# An antibody Fv against a LytTR-type protein

Our target is an HTH LytTR-type domain-containing protein from Bacillales, possibly a single domain of it.

Here is its sequence: MRLIASQSYLTVTRVIKWNKQHYITNEHELYLYEEKIVTKMEQFLIEDVYDITYRPFSTEFGFLYLHTNRGVFPFRTKNKPYQFIEEYKGLRKNNE

And here is our starting antibody: VH: QVQLVQSGAEVKKPGASVKVSCKASGYTFTSYLIHWVRQAPGQGLEWMGRIHPRTGSTKYAPRLQDRVTMTRDTSTSTVYMELSSLRSEDTAVYYCARADLFNGIDYWGQGTTVTVSS VL: DVVMTQSPLSLPVTLGQPASISCKSSQSLKQVALDGELHWFQQRPGQSPRRLIYKISNRASGVPDRFSGSGSGTDFTLKISRVEAEDVGVYYCMQDLYYPRTFGQGTRLEIK

Co-folded model of the target and the binder:
């Protein structure tokens, strides 16, 4: 299926190595395909994503939220995801 | 025990329509896609389309999209496939198949033979 | 449409010997973060298809460990390490990435 848009997000993983705590920040992508949104951990059918919202907490950083049949999934962003959200809205209208 | 039980065999004339049912049991009906796949005598498998039972949203193979309609009834856990303007080349066994969101088709119905003869 | 090409189309095998079925796609099935949308189904004579291998290499529940799948990109393989009489039937690969979904032509496995 065709890749339509992508959006970077961050995760922070706490690991214990040699009895010390380490914090690892990893960058991942949300992928918007014709039929699915794909994250590192999850896949969602477009029909199961009711809305995508964005809450900034600084000029660059914020949270993108997927509102789904399985609940709300937050994704920490380091840029504004307006293109991703607009492409998603275009897909929702075509699938109605 | 996941089951997909399809309606019985049909004999149709060219130009008619056929509507095949697929009753699901043993799982949460609205949590899985239903695909329709057909197999002409002595031939391979052809994907016809799929339906999302919770929303009723469909996706059809482009070759068939003008003639195929898929619907569902959530109160009876049943999916329907209707094929109109039947031709002899539509003679096939028609299967419904459940699909996991991530892992694809996992269970198949028993098949419904549709024969189109003049 | 993505064409899935299986070879051989007919596969006579002696009981207890290995079998190998090739499936090639006309387009790469590699996508960013979509892991190998290539599945294998078995259809025994007179029966509905059943799931055999999903996502290239994962055996479905109840499928013996003599079945294995591998591959990437455009080239995929189903292997049976020791063919048994119950393995007679037709084997189909399916791509689940592109619209419309498409199957290979099938490989008929027979006992010599």
């Amino acid at each position: 299926m065709r890749l339509i848009a992508s959006q970077s997000y961050l995760t922070v993983t706490r690991v214990i190595k040699w009895n010390k705590q380490h914090y690892i920040t990893n960058e991942h992508e949300l992928y918007l395909y014709e039929e699915k949104i794909v994250t590192k951990m999850e896949q969602f059918l477009i029909e199961d994503v009711y809305d995508i919202t964005y809450r900034p907490f600084s000029t660059e950083f914020g949270f993108l939220y997927l509102h789904t049949n399985r609940g709300v999934f937050p994704f920490r962003t380091k840029n504004k995801p307006y293109q991703f959200i607009e492409e998603y809205k275009g897909l929702r209208k075509n699938n109605e | 025990q996941v089951q997909l039980v399809q309606s019985g065999a049909e004999v149709k004339k060219p130009g008619a329509s056929v509507k095949v049912s697929c009753k699901a049991s043993g799982y949460t009906f609205t949590s899985y896609l239903i695909h329709w796949v057909r197999q002409a005598p002595g031939q391979g498998l052809e994907w016809m389309g799929r339906i999302h039972p919770r929303t009723g949203s469909t996706k059809y193979a482009p070759r068939l999209q003008d003639r195929v309609t898929m619907t569902r009834d959530t109160s009876t856990s049943t999916v329907y496939m209707e094929l109109s303007s039947l031709r002899s080349e539509d003679t096939a066994v028609y299967y419904c198949a459940r699909a996991d969101l991530f892992n694809g088709i996992d269970y198949w119905g028993q098949g419904t033979t549709v024969t189109v003869s003049s | 449409d993505v064409v899935m090409t299986q070879s051989p189309l007919s596969l006579p095998v002696t009981l207890g010997q290995p079998a190998s079925i090739s499936c090639k796609s006309s387009q790469s099935l590699k996508q960013v973060a979509l892991d190998g949308e290539l599945h294998w189904f078995q259809q025994r004579p007179g029966q509905s298809p059943r799931r055999l291998i999903y996502k290239i290499s994962n055996r479905a529940s109840g499928v013996p460990d003599r079945f294995s799948g591998s591959g990437s990109g455009t080239d995929f393989t189903l292997k049976i390490s020791r063919v048994e009489a119950e393995d007679v039937g037709v084997y189909y690969c399916m791509q689940d990435l592109y619209y419309p979904r498409t199957f290979g032509q099938g490989t008929r496995l027979e006992i010599k």

The site runs across strands bearing Tyr31, Tyr33, Val38, Gln43, Leu45 and Tyr50. It also takes in Met1 and Glu35, both in loops, and an acidic helical pair, Glu47 and Asp48.

I always call antibody residues heavy or light, so any other residue is the target's. Numbering is sequential along each chain. Every structure and outcome we discuss comes from computation, with no laboratory measurement behind it. Each round is compared with the parent sequence, the best design up to that point.

## Heavy CDR2 and the acidic pair

Round 1 combines heavy Arg50Tyr and heavy Arg54Lys, and the variant shows reduced predicted binding. In the parent, heavy Arg50 forms a salt bridge with Glu47. Heavy Arg54 forms another with Asp48 and hydrogen bonds to Tyr50 and the Glu47 backbone. The variant cannot be placed reliably, but we can infer a cost: tyrosine removes a positive charge, and lysine offers less hydrogen bonding than arginine.

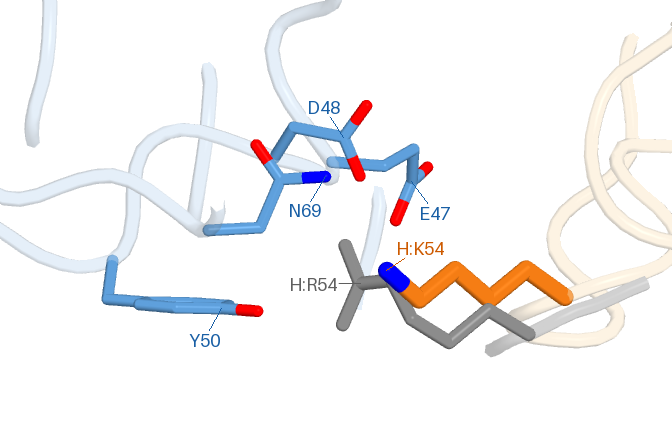
Heavy Arg54Lys beside target Glu47, Asp48 and Tyr50, with the old side chain gray, the new one orange and target residues blue. Each close-up shows one of several predicted models, with close polar atoms joined by dashes; the description keeps to bonds found in a majority of the models.

In round 2, heavy Thr55Ser looks like a worse binder than the parent in the prediction. The threonine only grazes Glu47, and the serine variant has no dependable placement, so the contacts do not explain why losing a methyl group matters.

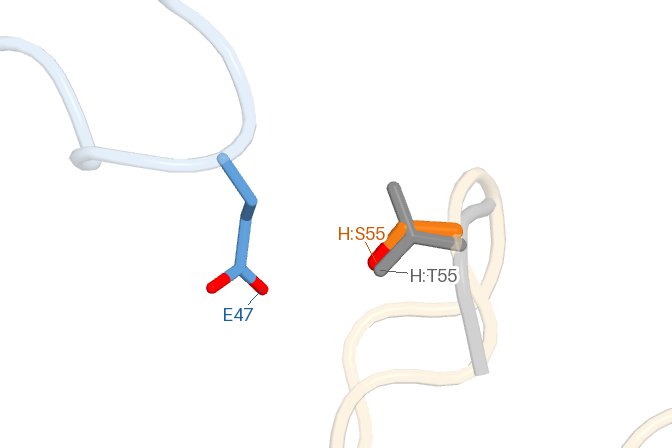
Heavy Thr55Ser beside target Glu47.

## The strand surface and its edges

In round 3, heavy Phe102Met with light Val32Pro is computed to raise affinity. The methionine rests against Gln43, as the phenylalanine does. The proline, in light CDR1, keeps valine's contact with Tyr31 and its backbone hydrogen bond to Tyr33, while heavy Ser57 loses its packing against Glu47. Perhaps proline steadies the loop, or the flexible methionine fits more easily; we cannot separate them. Both go forward into the new parent sequence.

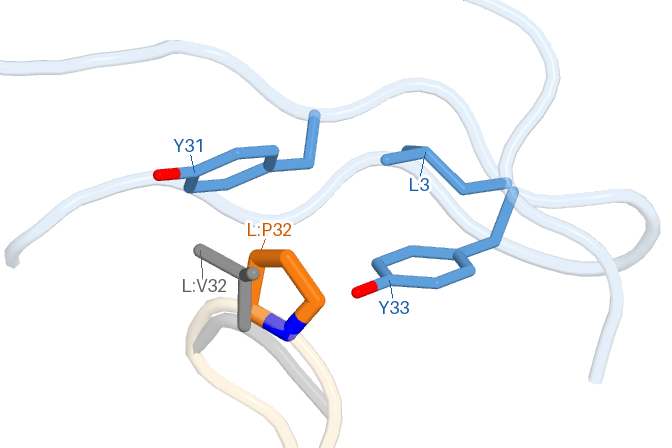
Light Val32Pro beside target Leu3, Tyr31 and Tyr33.

Round 4 pairs heavy Leu101Met with light Pro32Met, which is predicted to be strongly detrimental to binding. In the parent, this heavy CDR3 leucine lies across Gln43, Phe44 and Leu45, and the proline meets Tyr31 and Tyr33. The variant's position is uncertain. Flexible methionines may replace these defined shapes poorly, though either could be responsible.

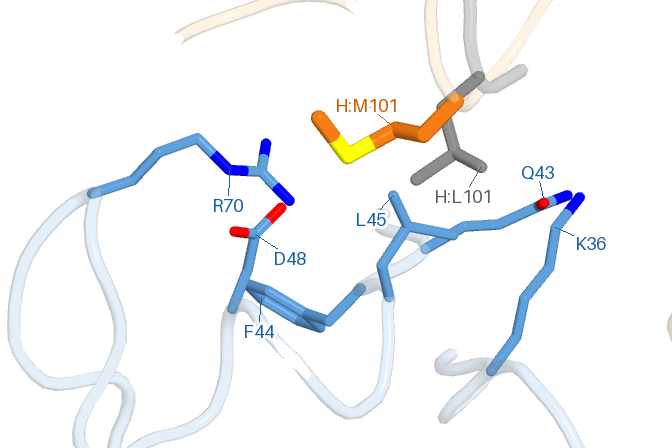
Heavy Leu101Met beside target Gln43, Phe44 and Leu45.

Round 5 is light Pro32Tyr alone, which is expected to bind far worse than the parent. No trustworthy complex emerges to show what becomes of the Tyr31 and Tyr33 contacts. Tyrosine adds bulk and releases proline's hold on the backbone, and either might disturb the fit.

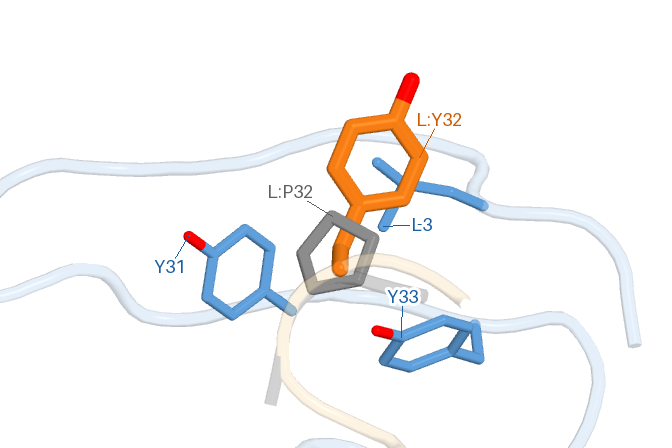
Light Pro32Tyr beside target Leu3, Tyr31 and Tyr33.

In round 6, light Pro32Tyr with light Ala33Ile shows greatly reduced predicted binding. Both parent residues sit against Tyr31, and the new contacts are unresolved. The tyrosine alone already causes a large loss, so we learn little about the isoleucine, except that it offers no rescue.

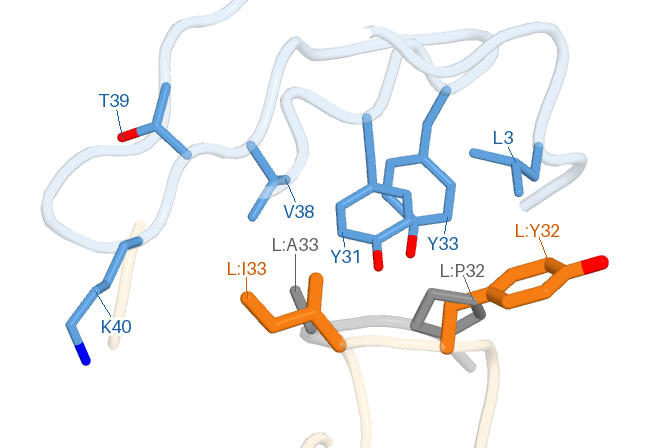
Light Ala33Ile and light Pro32Tyr beside target Tyr31, Tyr33 and Val38.

Round 7 brings heavy Ser57Lys and light Gln31Glu, and the modelled variant looks like a worse binder. The lysine still touches Glu47 and reaches the Asn95 backbone with a hydrogen bond, but gives up serine's bond to Glu47. Where the glutamine rests against Tyr33, the glutamate merely skims Met1, Leu3 and Tyr33. Hydrogen bonds also vanish between heavy Arg54 and Glu47, and between light Pro32 and Tyr33. The new bond apparently cannot repay these losses.

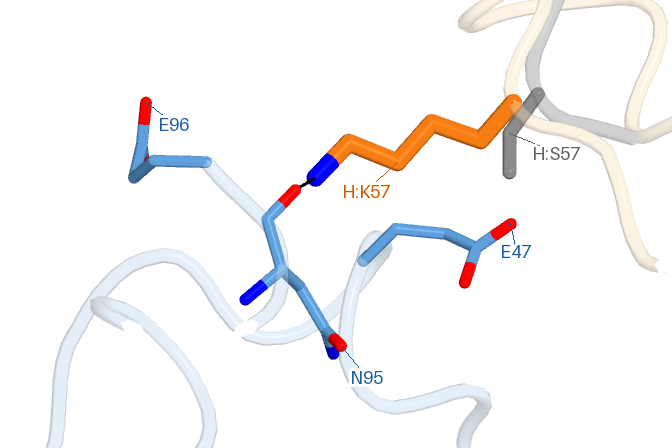
Heavy Ser57Lys beside target Glu47, Asn95 and Glu96.

In round 8, light Pro32Phe should, by computation, lower affinity sharply. The proline's fit against Tyr31 and Tyr33 gives way to an uncertain arrangement. Phenylalanine is tyrosine without the hydroxyl, so that group is unlikely to explain round 5.

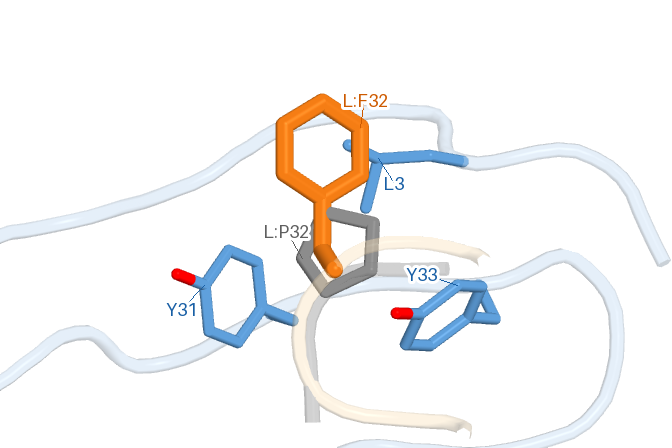
Light Pro32Phe beside target Leu3, Tyr31 and Tyr33.

Round 9 combines light Ala33Pro and light Leu97Phe, a pair predicted to be highly detrimental. In the parent, the alanine touches Tyr31, and the leucine, in light CDR3, makes a backbone-to-backbone hydrogen bond with Met1. Without a reliable structure, we can only suggest that consecutive prolines distort light CDR1, or that the aromatic ring displaces light CDR3.

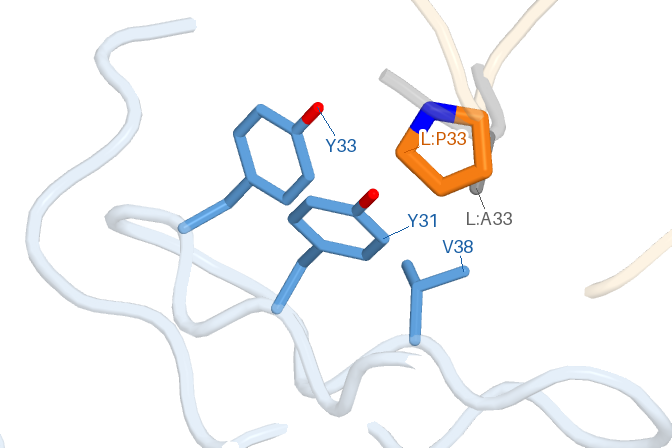
Light Ala33Pro beside target Tyr31, Tyr33 and Val38.

## Around Asp48, Leu45 and the amino terminus

In round 10, heavy Arg54Tyr with light Tyr98Arg is expected to bind far worse than the parent. The first substitution removes the charge that pairs with Asp48. The second puts a charge where an aromatic ring covers the nonpolar Met1. Both are plausible mismatches, though the variant's contacts cannot be assigned.

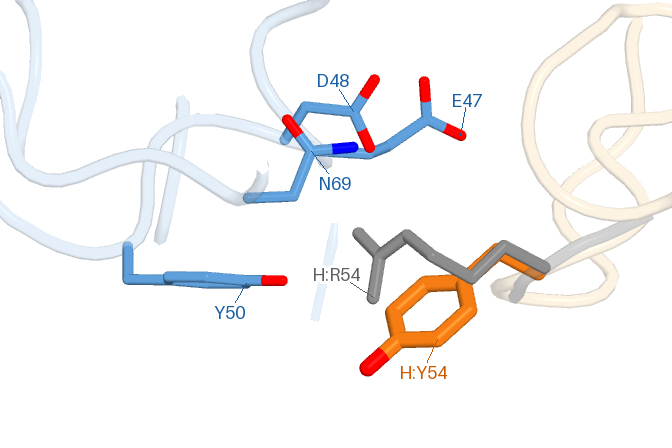
Heavy Arg54Tyr beside target Glu47, Asp48 and Tyr50.

In round 11, heavy Leu33Val shows reduced binding in the prediction. This heavy CDR1 leucine nestles against Leu45, which the shorter valine hardly reaches. Looser hydrophobic packing is the likely reason.

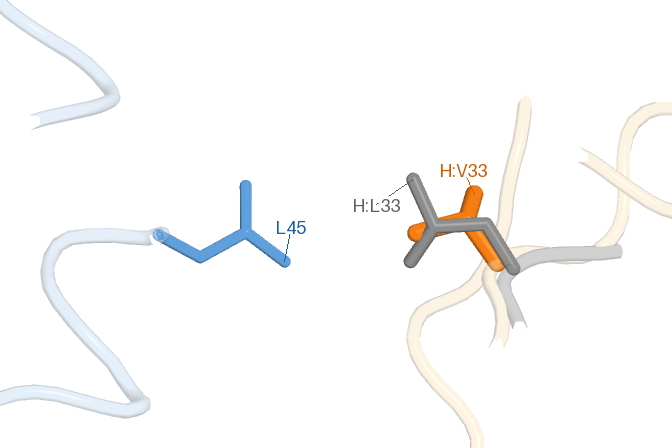
Heavy Leu33Val beside target Leu45.

In round 12, light Pro32Leu looks, as modelled, like a much worse binder. We get no credible view of the leucine against Tyr31 and Tyr33. Since it is not aromatic, size or backbone freedom seems a better explanation for the losses here than aromaticity.

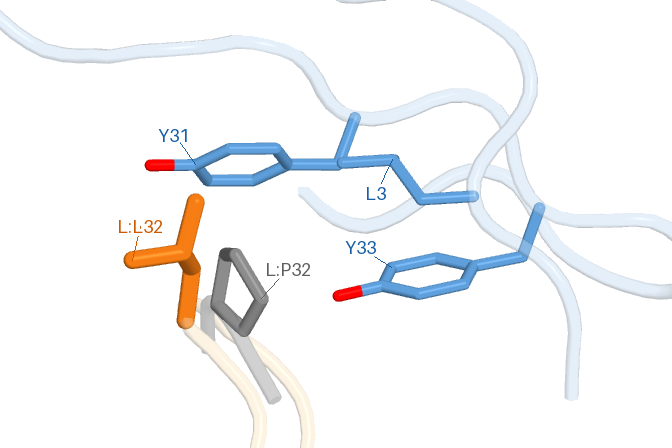
Light Pro32Leu beside target Leu3, Tyr31 and Tyr33.

In round 13, light Glu37Gln with light Tyr98Trp is computed to leave affinity about the same. Tryptophan covers Met1 as tyrosine does, suggesting that either ring serves. Light position 37 just trades a glancing contact with Gln43 for one with Lys36. The parent sequence stays.

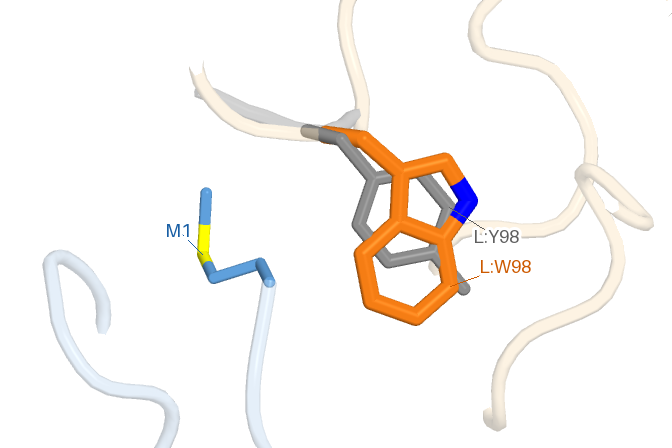
Light Tyr98Trp beside target Met1.

Round 14 is heavy His52Tyr, which is predicted to benefit binding. Both rings lie against Leu45, Glu47 and Asp48. Tyrosine keeps the hydrogen bond to Asp48 and drops the one to Glu47. Heavy Arg54 gains contact with Asn69 but loses its bond to the Glu47 backbone. Also gone are the packing of heavy Leu33 against Leu45 and the bond from light Leu97 to Met1. The contacts alone do not explain the gain, although the larger ring may fill this spot better. This variant becomes the parent sequence.

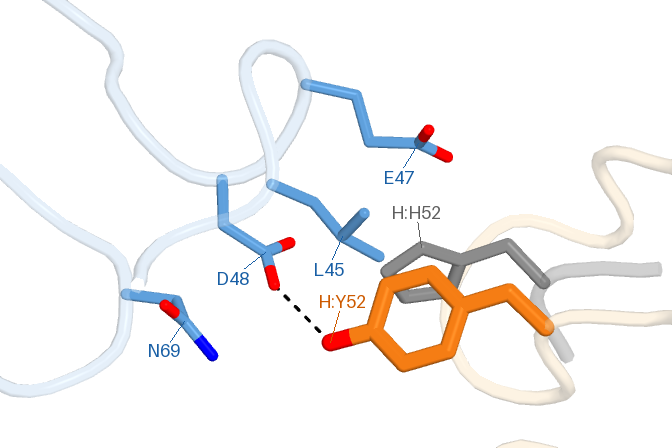
Heavy His52Tyr beside target Leu45, Glu47, Asp48 and Asn69.

## Light CDR1 together with the heavy loops

In round 15, heavy Met102Leu with light Pro32Tyr is expected to bind far worse than this parent. The leucine keeps the Gln43 contact. The tyrosine meets Leu3 and Tyr31, but lacks proline's backbone hydrogen bond to Tyr33. Light Gln31 now bonds to Met1 and Tyr33, and heavy Arg54 regains its bond to the Glu47 backbone. This suggests a less favorable arrangement of light CDR1, and round 5 makes the tyrosine our main suspect.

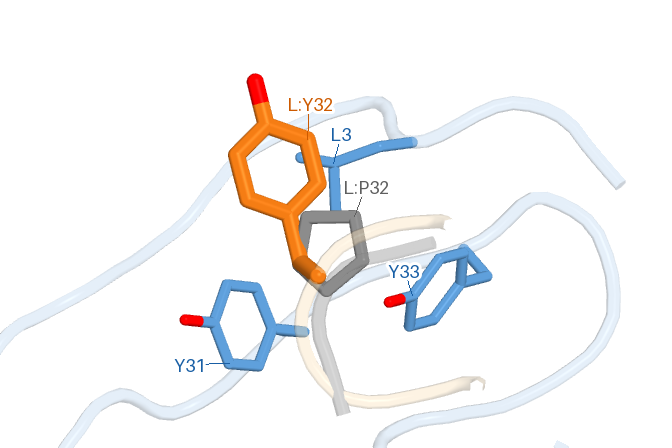
Light Pro32Tyr beside target Leu3, Tyr31 and Tyr33.

Round 16 pairs heavy Arg54Lys with light Gln31Tyr, and the variant shows greatly reduced predicted binding. In the parent, the arginine engages Asp48, Tyr50 and Asn69, and the glutamine leans on Tyr33. Their replacements cannot be located with confidence. Charge alone may be insufficient at heavy position 54, but here, as in round 1, lysine arrives with another substitution.

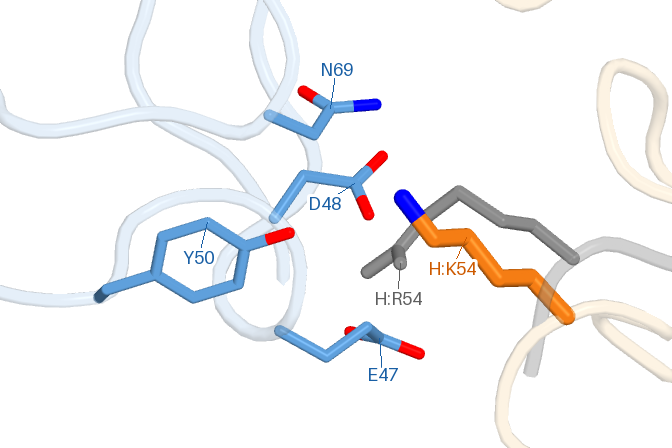
Heavy Arg54Lys beside target Asp48, Tyr50 and Asn69.

In round 17, heavy Thr55Ser with light Ala33Arg looks like a worse binder in the prediction. The threonine now both packs against Glu47 and hydrogen bonds to it, and serine keeps only the bond. The arginine retains Tyr31, reaches Val38 and Lys40, and bonds to the Lys40 backbone. Meanwhile, heavy Arg54 loses its Tyr50 bond and Asn69 contact. Given round 2, weakening heavy CDR2 may outweigh the added reach.

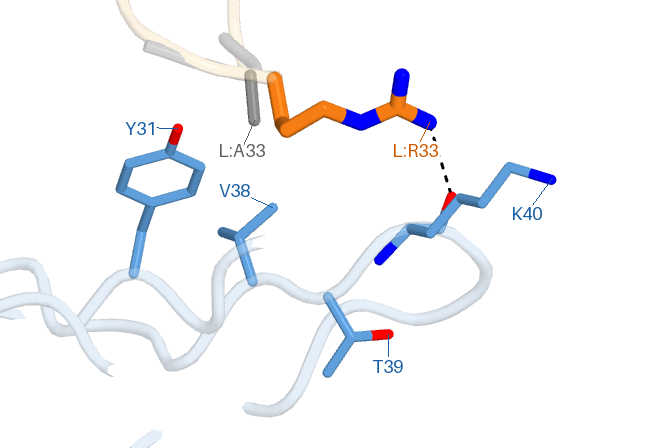
Light Ala33Arg beside target Tyr31, Val38 and Lys40.

In round 18, light Ala33Gly with light Glu37Asn should, by computation, raise affinity. Glycine gives up alanine's packing and only brushes Tyr31 and Val38. Asparagine makes no lasting contact, where glutamate faintly touches Gln43. Elsewhere, light Pro32 gains Leu3, and light Arg101 replaces heavy Lys59 as the salt-bridge partner of Glu35. The benefit may therefore be indirect, through a resettling of the loop. We keep both substitutions without crediting either alone.

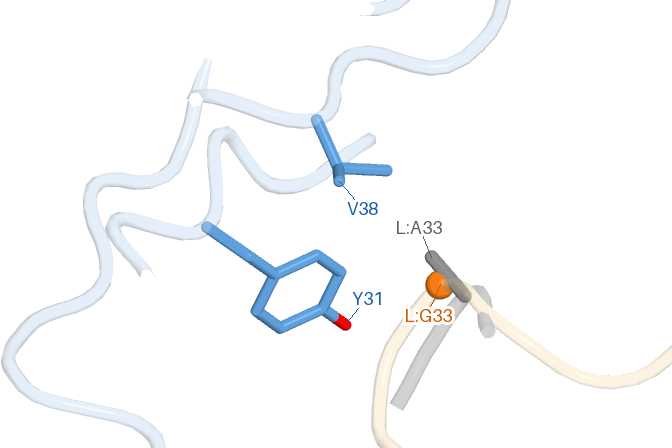
Light Ala33Gly beside target Tyr31 and Val38.

## The whole interface

The round 18 variant is our best overall, with predicted binding far better than the start and a confidently modelled interface. It carries heavy His52Tyr, heavy Phe102Met, light Val32Pro, light Ala33Gly and light Glu37Asn.

Here is its sequence: VH: QVQLVQSGAEVKKPGASVKVSCKASGYTFTSYLIHWVRQAPGQGLEWMGRIYPRTGSTKYAPRLQDRVTMTRDTSTSTVYMELSSLRSEDTAVYYCARADLMNGIDYWGQGTTVTVSS VL: DVVMTQSPLSLPVTLGQPASISCKSSQSLKQPGLDGNLHWFQQRPGQSPRRLIYKISNRASGVPDRFSGSGSGTDFTLKISRVEAEDVGVYYCMQDLYYPRTFGQGTRLEIK

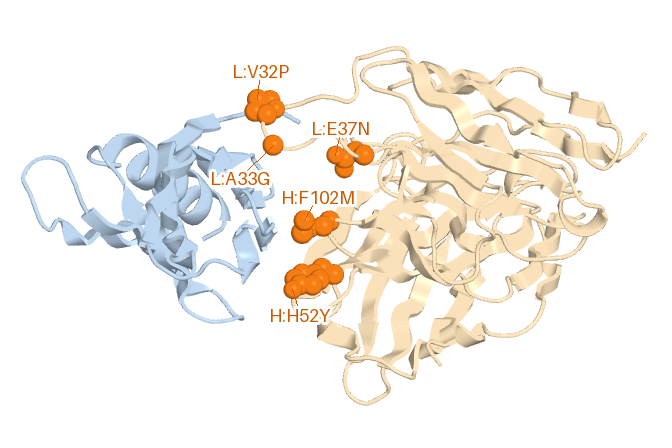
The final complex, with the target pale blue, the antibody pale orange and side chains that differ from the start as orange spheres.

So what does this target want? At Glu47 and Asp48, the predictions favor a heavy CDR2 that combines packing, hydrogen bonds and positive charge: heavy Tyr52, heavy Arg54, heavy Thr55 and heavy Ser57. Glu35 takes salt bridges from heavy Arg50 and light Arg101 in the final complex, along with a hydrogen bond from light Tyr99.

Along the strands, they favor nonpolar side chains: heavy Leu101 and heavy Met102 around Gln43, and light Leu34 over Tyr33 and Val38. At Tyr31 and Tyr33, the preferred loop has compact light Pro32 followed by light Gly33. Met1 is well served by an aromatic ring at light position 98.

Above all, the predictions argue against large side chains at light position 32. They also disfavor shortening heavy Leu33 or heavy Thr55. Replacing heavy Arg54 or enlarging light position 33 looks unwise too, though that evidence comes only from paired substitutions.